The target is an IS3 family transposase from Piscirickettsia salmonis.

Target sequence: MCRIGRSVYRYQPKKQVADTKIKKVLTDLAKVHHRWGFDKMMAKIKQNYAWNHKRVYRVYCELVNPP

Starting minibinder: SEEELENPIVMKERLEDLLSFAEKMIKEAKSKKNISKETKKEIKELEKIVAKIKKKIKKAKSLEELRKIYRELMEAILDVMAVDDIAEAESANS

Modelled complex:
Amino acid sequence: MCRIGRSVYRYQPKKQVADTKIKKVLTDLAKVHHRWGFDKMMAKIKQNYAWNHKRVYRVYCELVNPP
Amino acid sequence: SEEELENPIVMKERLEDLLSFAEKMIKEAKSKKNISKETKKEIKELEKIVAKIKKKIKKAKSLEELRKIYRELMEAILDVMAVDDIAEAESANS
Repeated sequence: MCRIGRSVYRYQPKKQVADTKIKKVLTDLAKVHHRWGFDKMMAKIKQNYAWNHKRVYRVYCELVNPP
Repeated sequence: SEEELENPIVMKERLEDLLSFAEKMIKEAKSKKNISKETKKEIKELEKIVAKIKKKIKKAKSLEELRKIYRELMEAILDVMAVDDIAEAESANS
């Protein structure tokens, strides 16, 4: 049976709207810190936000490599 | 920045950054005593994928190849994150 943990249900519009603020924060950080990867961005974000790192990670990867 | 994403050199650098993150996840997971069998399994799989991806990066000649490799690594990392042991423990301590 399908066991890999991936869902056909990849992305929902509601999550895209909630991710807009995360995207803005990440793009603002990238403007100042051109060579930061995810771990440095997340460390900075945790200083001011309580977002789950999995959510931030997904938005980060979509910014780097859009579908 | 859009021009940067269309540059294979920049994309390769982003991919190497993601590899570094994957390697950090593996190191942190191995340092923890009480991770689940599911987490151990996903970490072992991530290790194998990281090794494979390093070889693919050396051979990649195009942006499209690099973007595909990035997506492969991204999905492997997400599979580890989907196993809550690491993520829940970290958020509980913040």

Every structure and outcome here is a computed prediction, not a lab measurement.

What does E13D/R14Q/Y70M do to binding strength? Predicted binding drops sharply. In the starting binder, Glu13 forms a salt bridge with target Arg35, Arg14 hydrogen-bonds to the backbone of target His34, and Tyr70 rests against target Cys61, Val64 and Asn65. The variant has no reliable placement, and this round cannot separate the three changes.

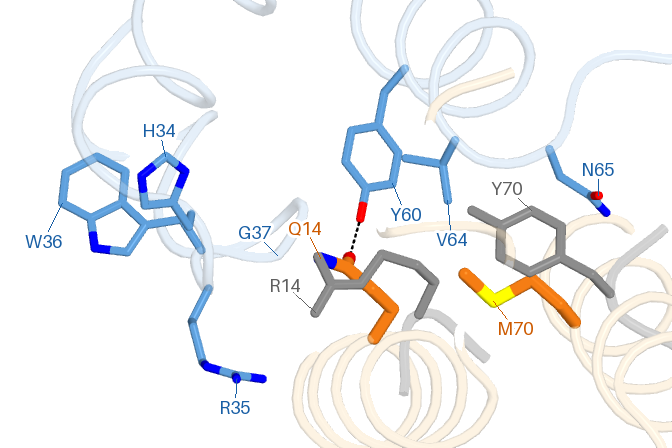
R14Q and Y70M near target His34, Arg35, Val64 and Asn65, with old side chains gray, new ones orange and target residues blue. Here and below, any dashes link polar atoms that lie close in one sampled model; the text follows the consensus of the predictions, so the two can differ.

Is R14N/E38A/D79N an improvement on the starting design? No, it is predicted to be a long step backward, with no clear binding mode. Binder Glu38 and Asp79 have no steady target contacts to lose, so suspicion falls on replacing Arg14 with the much shorter asparagine.

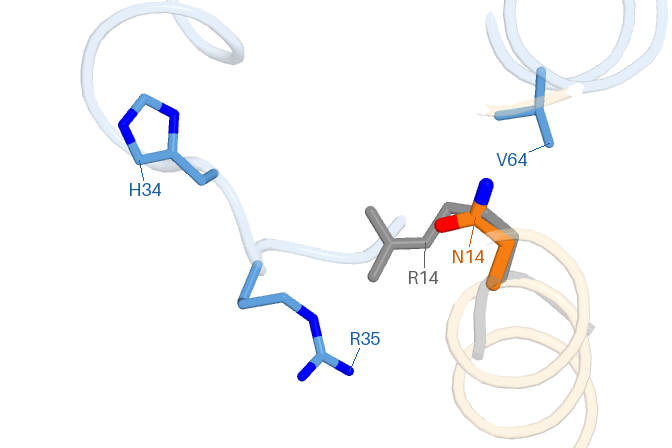
R14N overlaid on the earlier pose, beside target His34, Arg35 and Val64.

Does R14F/R67L/A87Q affect binding? It seems to: modelled binding weakens greatly, and the docking becomes uncertain. Besides Arg14, the binder gives up Arg67, whose hydrogen bonds reach target Asn65 and the Pro66 backbone. Neither replacement side chain can hydrogen-bond, though the cause is not isolated. Binder Ala87 has no regular contact.

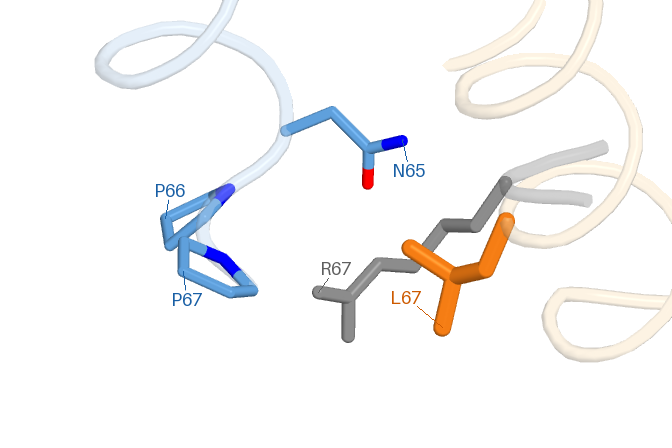
R67L overlaid on the earlier pose, beside target Asn65, Pro66 and Pro67.

Does R14Q alone make the binder less effective? Yes, far less effective in the prediction. Binder Arg14, on helix 2, touches target His34 and Val64, despite sitting near the like-charged Arg35. Glutamine apparently offers no useful substitute for those contacts, and no dependable pose emerges. The starting design stays in place.

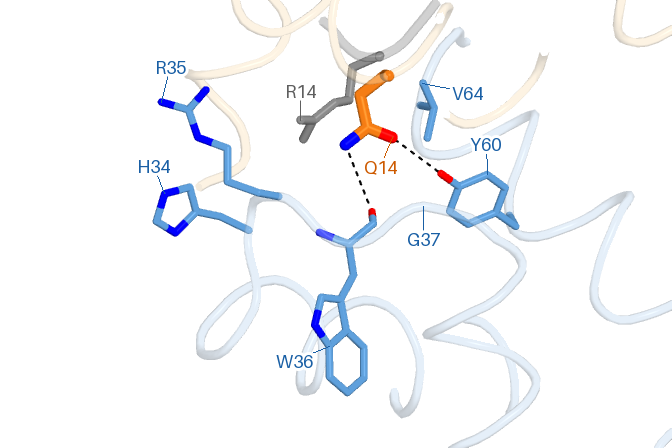
R14Q near target His34, Arg35, Tyr60 and Val64.

How does R14I/R67K/M74E change binding strength? Predicted binding rises sharply, and this becomes the best design so far. The pose shifts: binder Ile14 settles against target Gly37, Lys67 makes no steady contact, and Glu74 keeps methionine's contact with target Cys61 but not with Tyr57.

Binder Glu4, Val10 and Asp17 gain contacts with target His34, Arg35 and Gly37, respectively, while binder Met11 leaves target Asn65 and Tyr70 leaves Cys61 and Val64. Removing a positive charge near target Arg35 may help the helix fit that loop, but no single change can take the credit here.

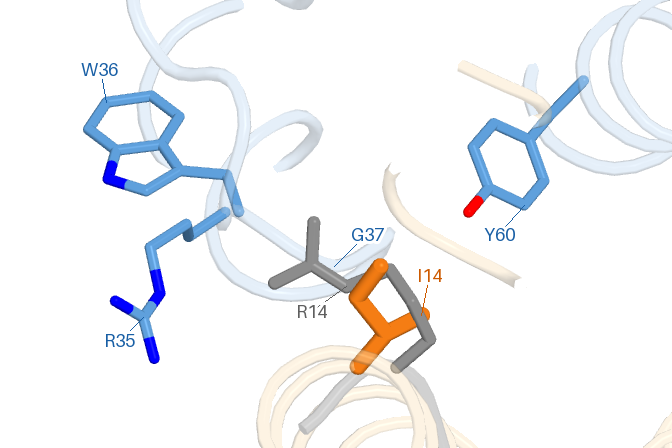
R14I with the old binder overlaid on the new pose, near target Arg35, Trp36, Gly37 and Tyr60.

Does M81F improve on this new design? No, the prediction is much worse, with no settled pose. Binder Met81, on helix 4, lies against target Lys54, Tyr57 and Arg58. A rigid ring probably cannot follow that surface as flexible methionine does.

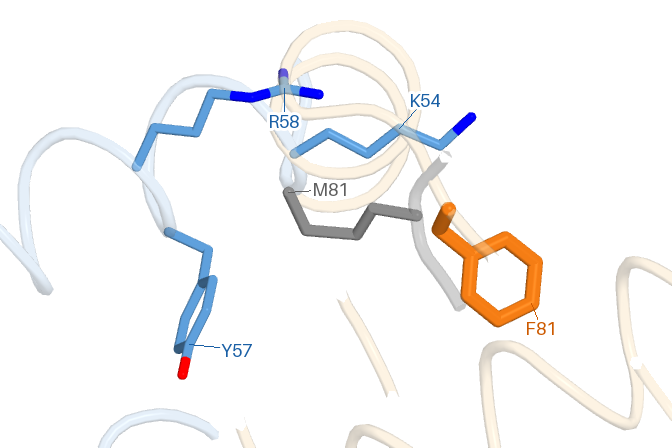
M81F overlaid on the earlier pose, among target Lys54, Tyr57 and Arg58.

Does I9T/D17N/S20V make a difference? Apparently so: computed binding is far weaker, and the placement is unreliable. Binder Asp17 hydrogen-bonds to the backbone of target Phe38, Asp39 and Lys40 and forms a salt bridge with Lys40; asparagine lacks its charge. Valine removes the hydroxyl that binder Ser20 offers target Asp39. Either loss could matter, whereas binder Ile9 only grazes target Arg35.

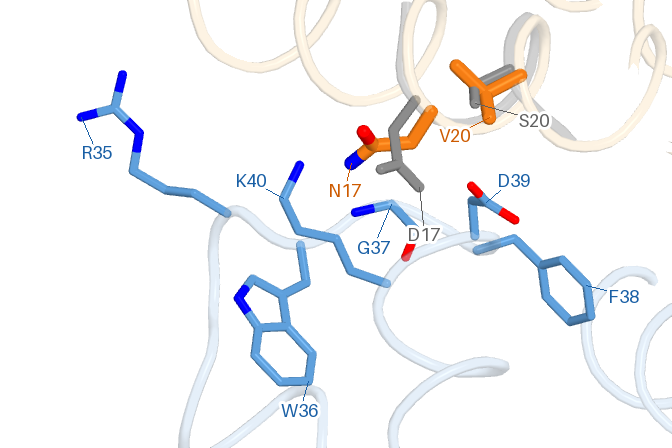
D17N and S20V overlaid on the earlier pose, near target Phe38, Asp39 and Lys40.

Is the binder less effective with I14Q? Yes, it is predicted to be much less effective and finds no convincing pose. Target Gly37 has no side chain, so binder Ile14 packs close to the backbone. A compact, branched, nonpolar group seems to suit this spot better than polar glutamine.

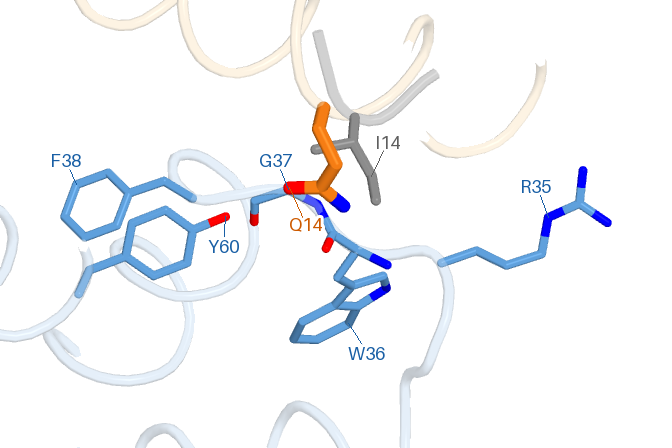
I14Q overlaid on the earlier pose, near target Trp36, Gly37 and Tyr60.

What is the impact of D17S/E64S/V83A? Modelled binding falls steeply, leaving no clear docking. Binder Glu64 and Val83 make no lasting target contact, so the likeliest cause is losing Asp17 and its bonds to the target backbone and Lys40.

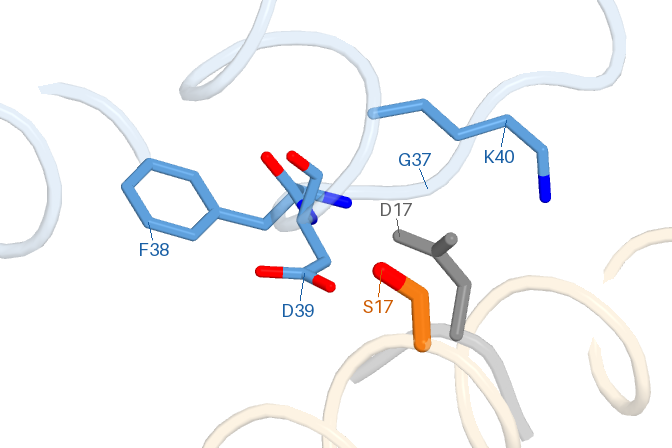
D17S overlaid on the earlier pose, beside target Gly37 through Lys40.

Is M81H better than the best design so far? No, it is a large predicted setback, without a trustworthy pose. Histidine is more polar than phenylalanine, yet both fail against target Lys54, Tyr57 and Arg58, suggesting that binder Met81's pliable, unbranched shape matters.

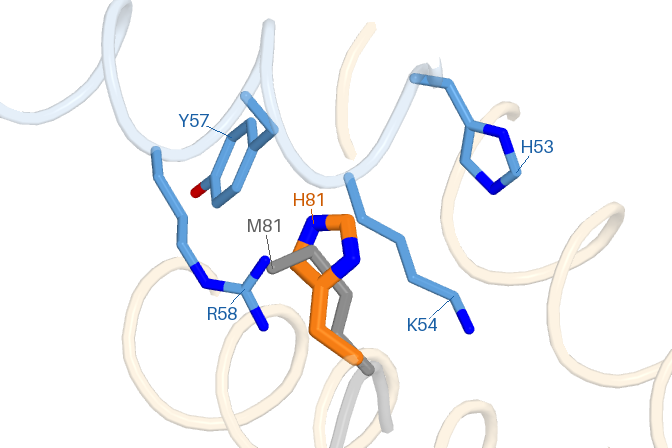
M81H overlaid on the earlier pose, among target His53, Lys54, Tyr57 and Arg58.

Does D17L/L18E/D85E alter binding? It seems to: predicted binding weakens greatly, in a different pose. Binder Leu17 merely brushes target Arg35, and aspartate's network is gone. Binder Glu18 hydrogen-bonds to target Tyr57 and Tyr60, where leucine simply leaned on Tyr57, and binder Glu85 retains the salt bridge to target Lys54. The new bonds evidently do not make up for what is lost.

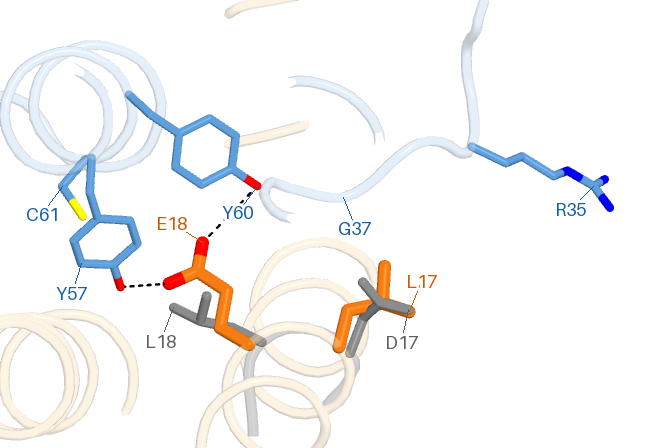
D17L and L18E with the old binder overlaid on the new pose, near target Arg35, Tyr57 and Tyr60.

Does D17S by itself leave the binder less effective? Yes, far less so by prediction, with no reliable placement. This isolates binder Asp17. Serine is shorter and neutral, and probably cannot engage both the target backbone and Lys40. Aspartate appears worth having even beside the negative charge of target Asp39.

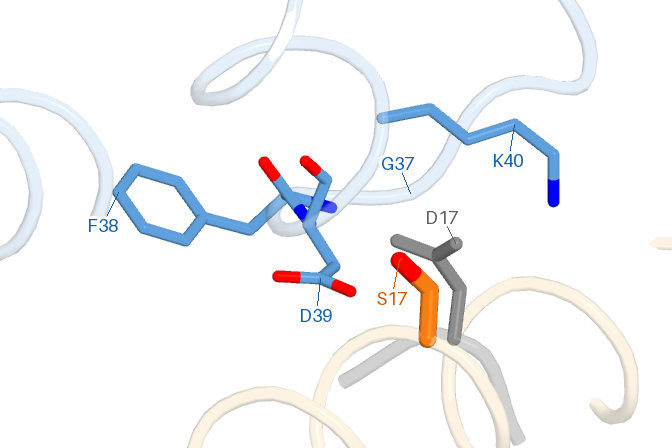
D17S overlaid on the earlier pose, facing target Gly37, Phe38, Asp39 and Lys40.

What happens to binding strength with L18G? It decreases greatly in the prediction, and the pose becomes uncertain. Glycine removes the side chain that binder Leu18 sets against target Tyr57, and its flexibility may also loosen helix 2.

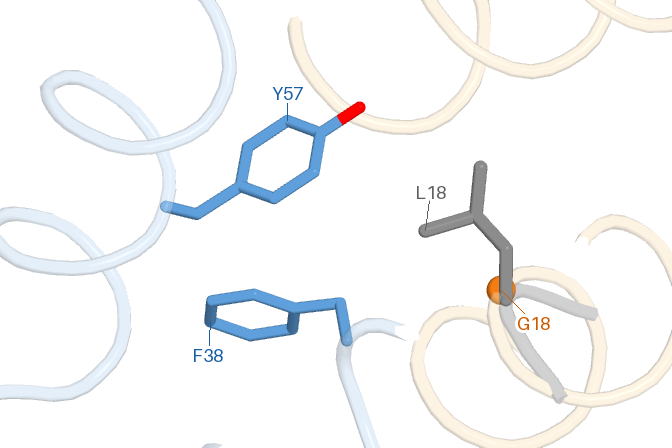
L18G overlaid on the earlier pose, near target Phe38 and Tyr57.

Is M25H a step forward? No, it is computed to be a big step back, with no definite binding mode. Binder Met25, on helix 2, rests against target His53. A stiffer, more polar ring presumably fits that contact poorly.

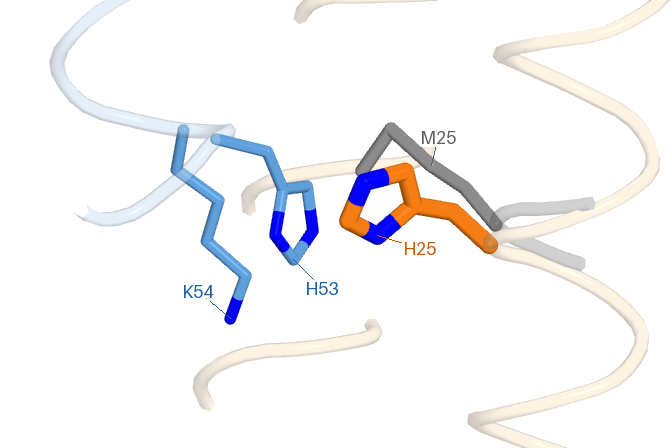
M25H overlaid on the earlier pose, beside target His53 and Lys54.

Does I9E influence binding? It seems to: predicted binding improves, and the change is carried forward. Binder Ile9 only skims target Arg35, and Glu9 has no steady contact, so the contacts do not explain the gain. Longer-range attraction to the positively charged target is one possibility.

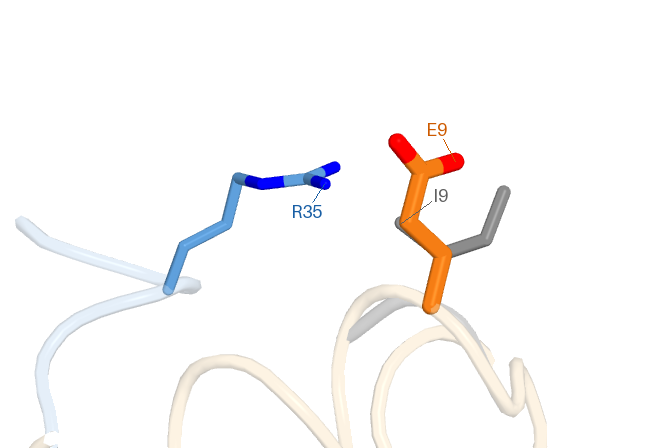
I9E with the old binder overlaid on the new pose, near target Arg35.

Does D17M make the updated binder less effective? Yes, modelled binding is far poorer, with no secure pose. Methionine offers packing surface, but cannot reproduce binder Asp17's hydrogen bonds to the target backbone or its salt bridge with target Lys40, which likely explains the loss.

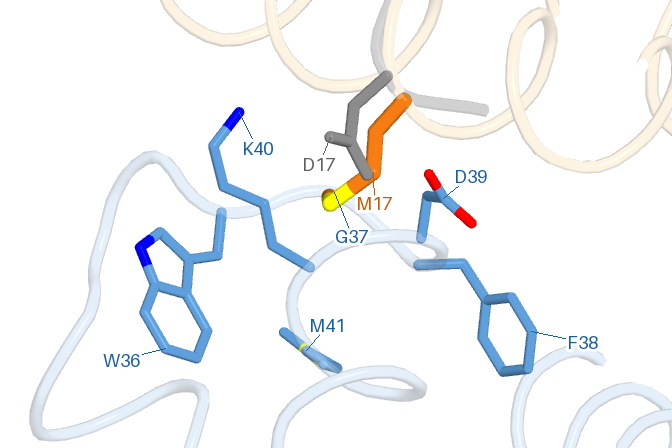
D17M overlaid on the earlier pose, beside target Trp36 through Met41.

How does D17S/I49T/Y70M affect binding strength? Predicted strength plunges, and the docking is unresolved. Binder Tyr70 touches target Val64 in the best design so far, while binder Ile49 has no steady contact. D17S is already damaging alone, so this round says little about its companions.

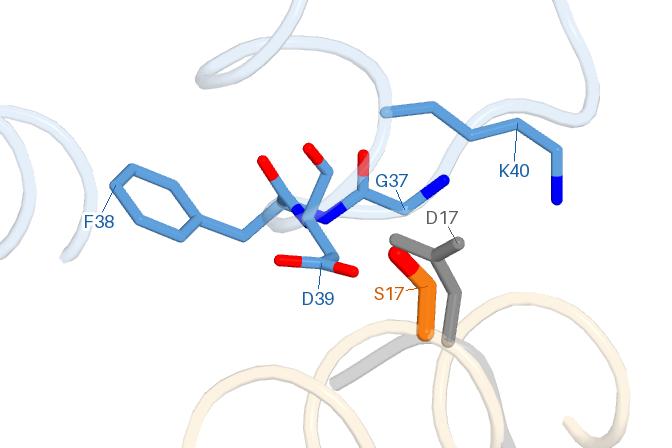
D17S overlaid on the earlier pose, near target Gly37 through Lys40.

Is E74M an improvement? No, restoring the original methionine is predicted to be much worse, with no dependable placement. Binder Glu74 lies against target Cys61 and now hydrogen-bonds to Asn65. The reversal shows that glutamate matters in this design, plausibly through that polar contact.

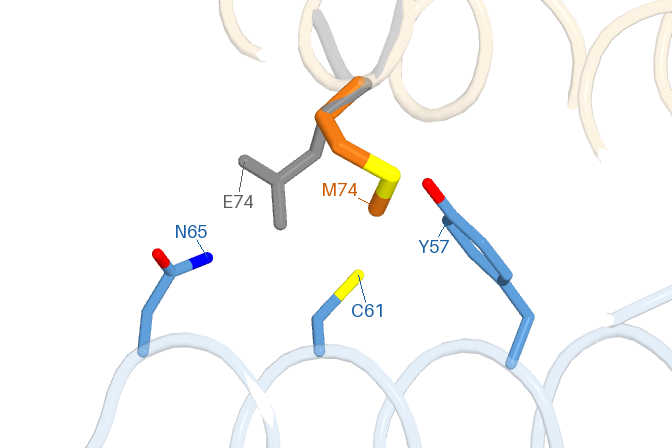
E74M overlaid on the earlier pose, near target Tyr57, Cys61 and Asn65.

Does M81F affect binding with binder Glu9 in place? It appears to: computed binding again weakens greatly, and no clear pose forms. Binder Met81 still meets target Lys54, Tyr57 and Arg58, and the distant change seems to make a ring no easier to accommodate.

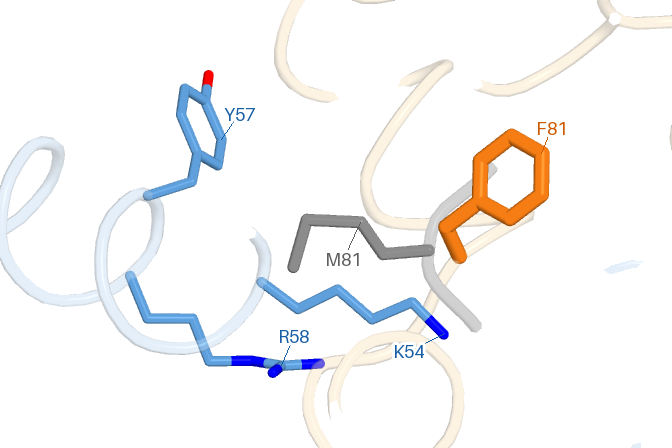
M81F overlaid on the earlier pose, against target Lys54, Tyr57 and Arg58.

The best design overall carries I9E/R14I/R67K/M74E. It is predicted to bind far better than the start, with a confidently modelled interface.

Final sequence: SEEELENPEVMKEILEDLLSFAEKMIKEAKSKKNISKETKKEIKELEKIVAKIKKKIKKAKSLEELKKIYRELEEAILDVMAVDDIAEAESANS

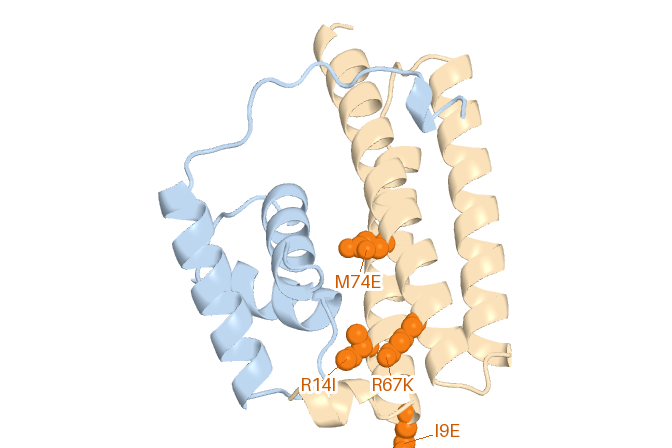
The final complex, with the target pale blue, the binder pale orange and side chains that differ from the start as orange spheres.

On binder helix 2, the predictions favor aspartate at 17, meeting the backbone of target Phe38 through Lys40 and the charge of Lys40. Around it they favor nonpolar packing: binder Ile14 on target Gly37, Leu18 on Tyr57 and Met25 on His53. Binder Phe21 adds aromatic packing, Ser20 and Lys24 engage target Asp39, and Glu13 pairs with target Arg35, though none of these four is tested alone. Glutamate is preferred to isoleucine at binder position 9, despite making no steady contact.

On helix 4, the predictions favor binder Glu74 beside target Cys61 and Asn65, and a flexible Met81, which joins Ile77 and Leu78 around target Tyr57. Binder Asp84, Asp85 and Glu88 supply negative charge to target Lys54, with Asp85 also reaching Arg58, although their individual importance is untested.

The choices the predictions disfavor are neutral replacements for binder Asp17, glutamine at 14, glycine at 18, histidine at 25, rings at 81 and a return to methionine at 74 once the pose has shifted.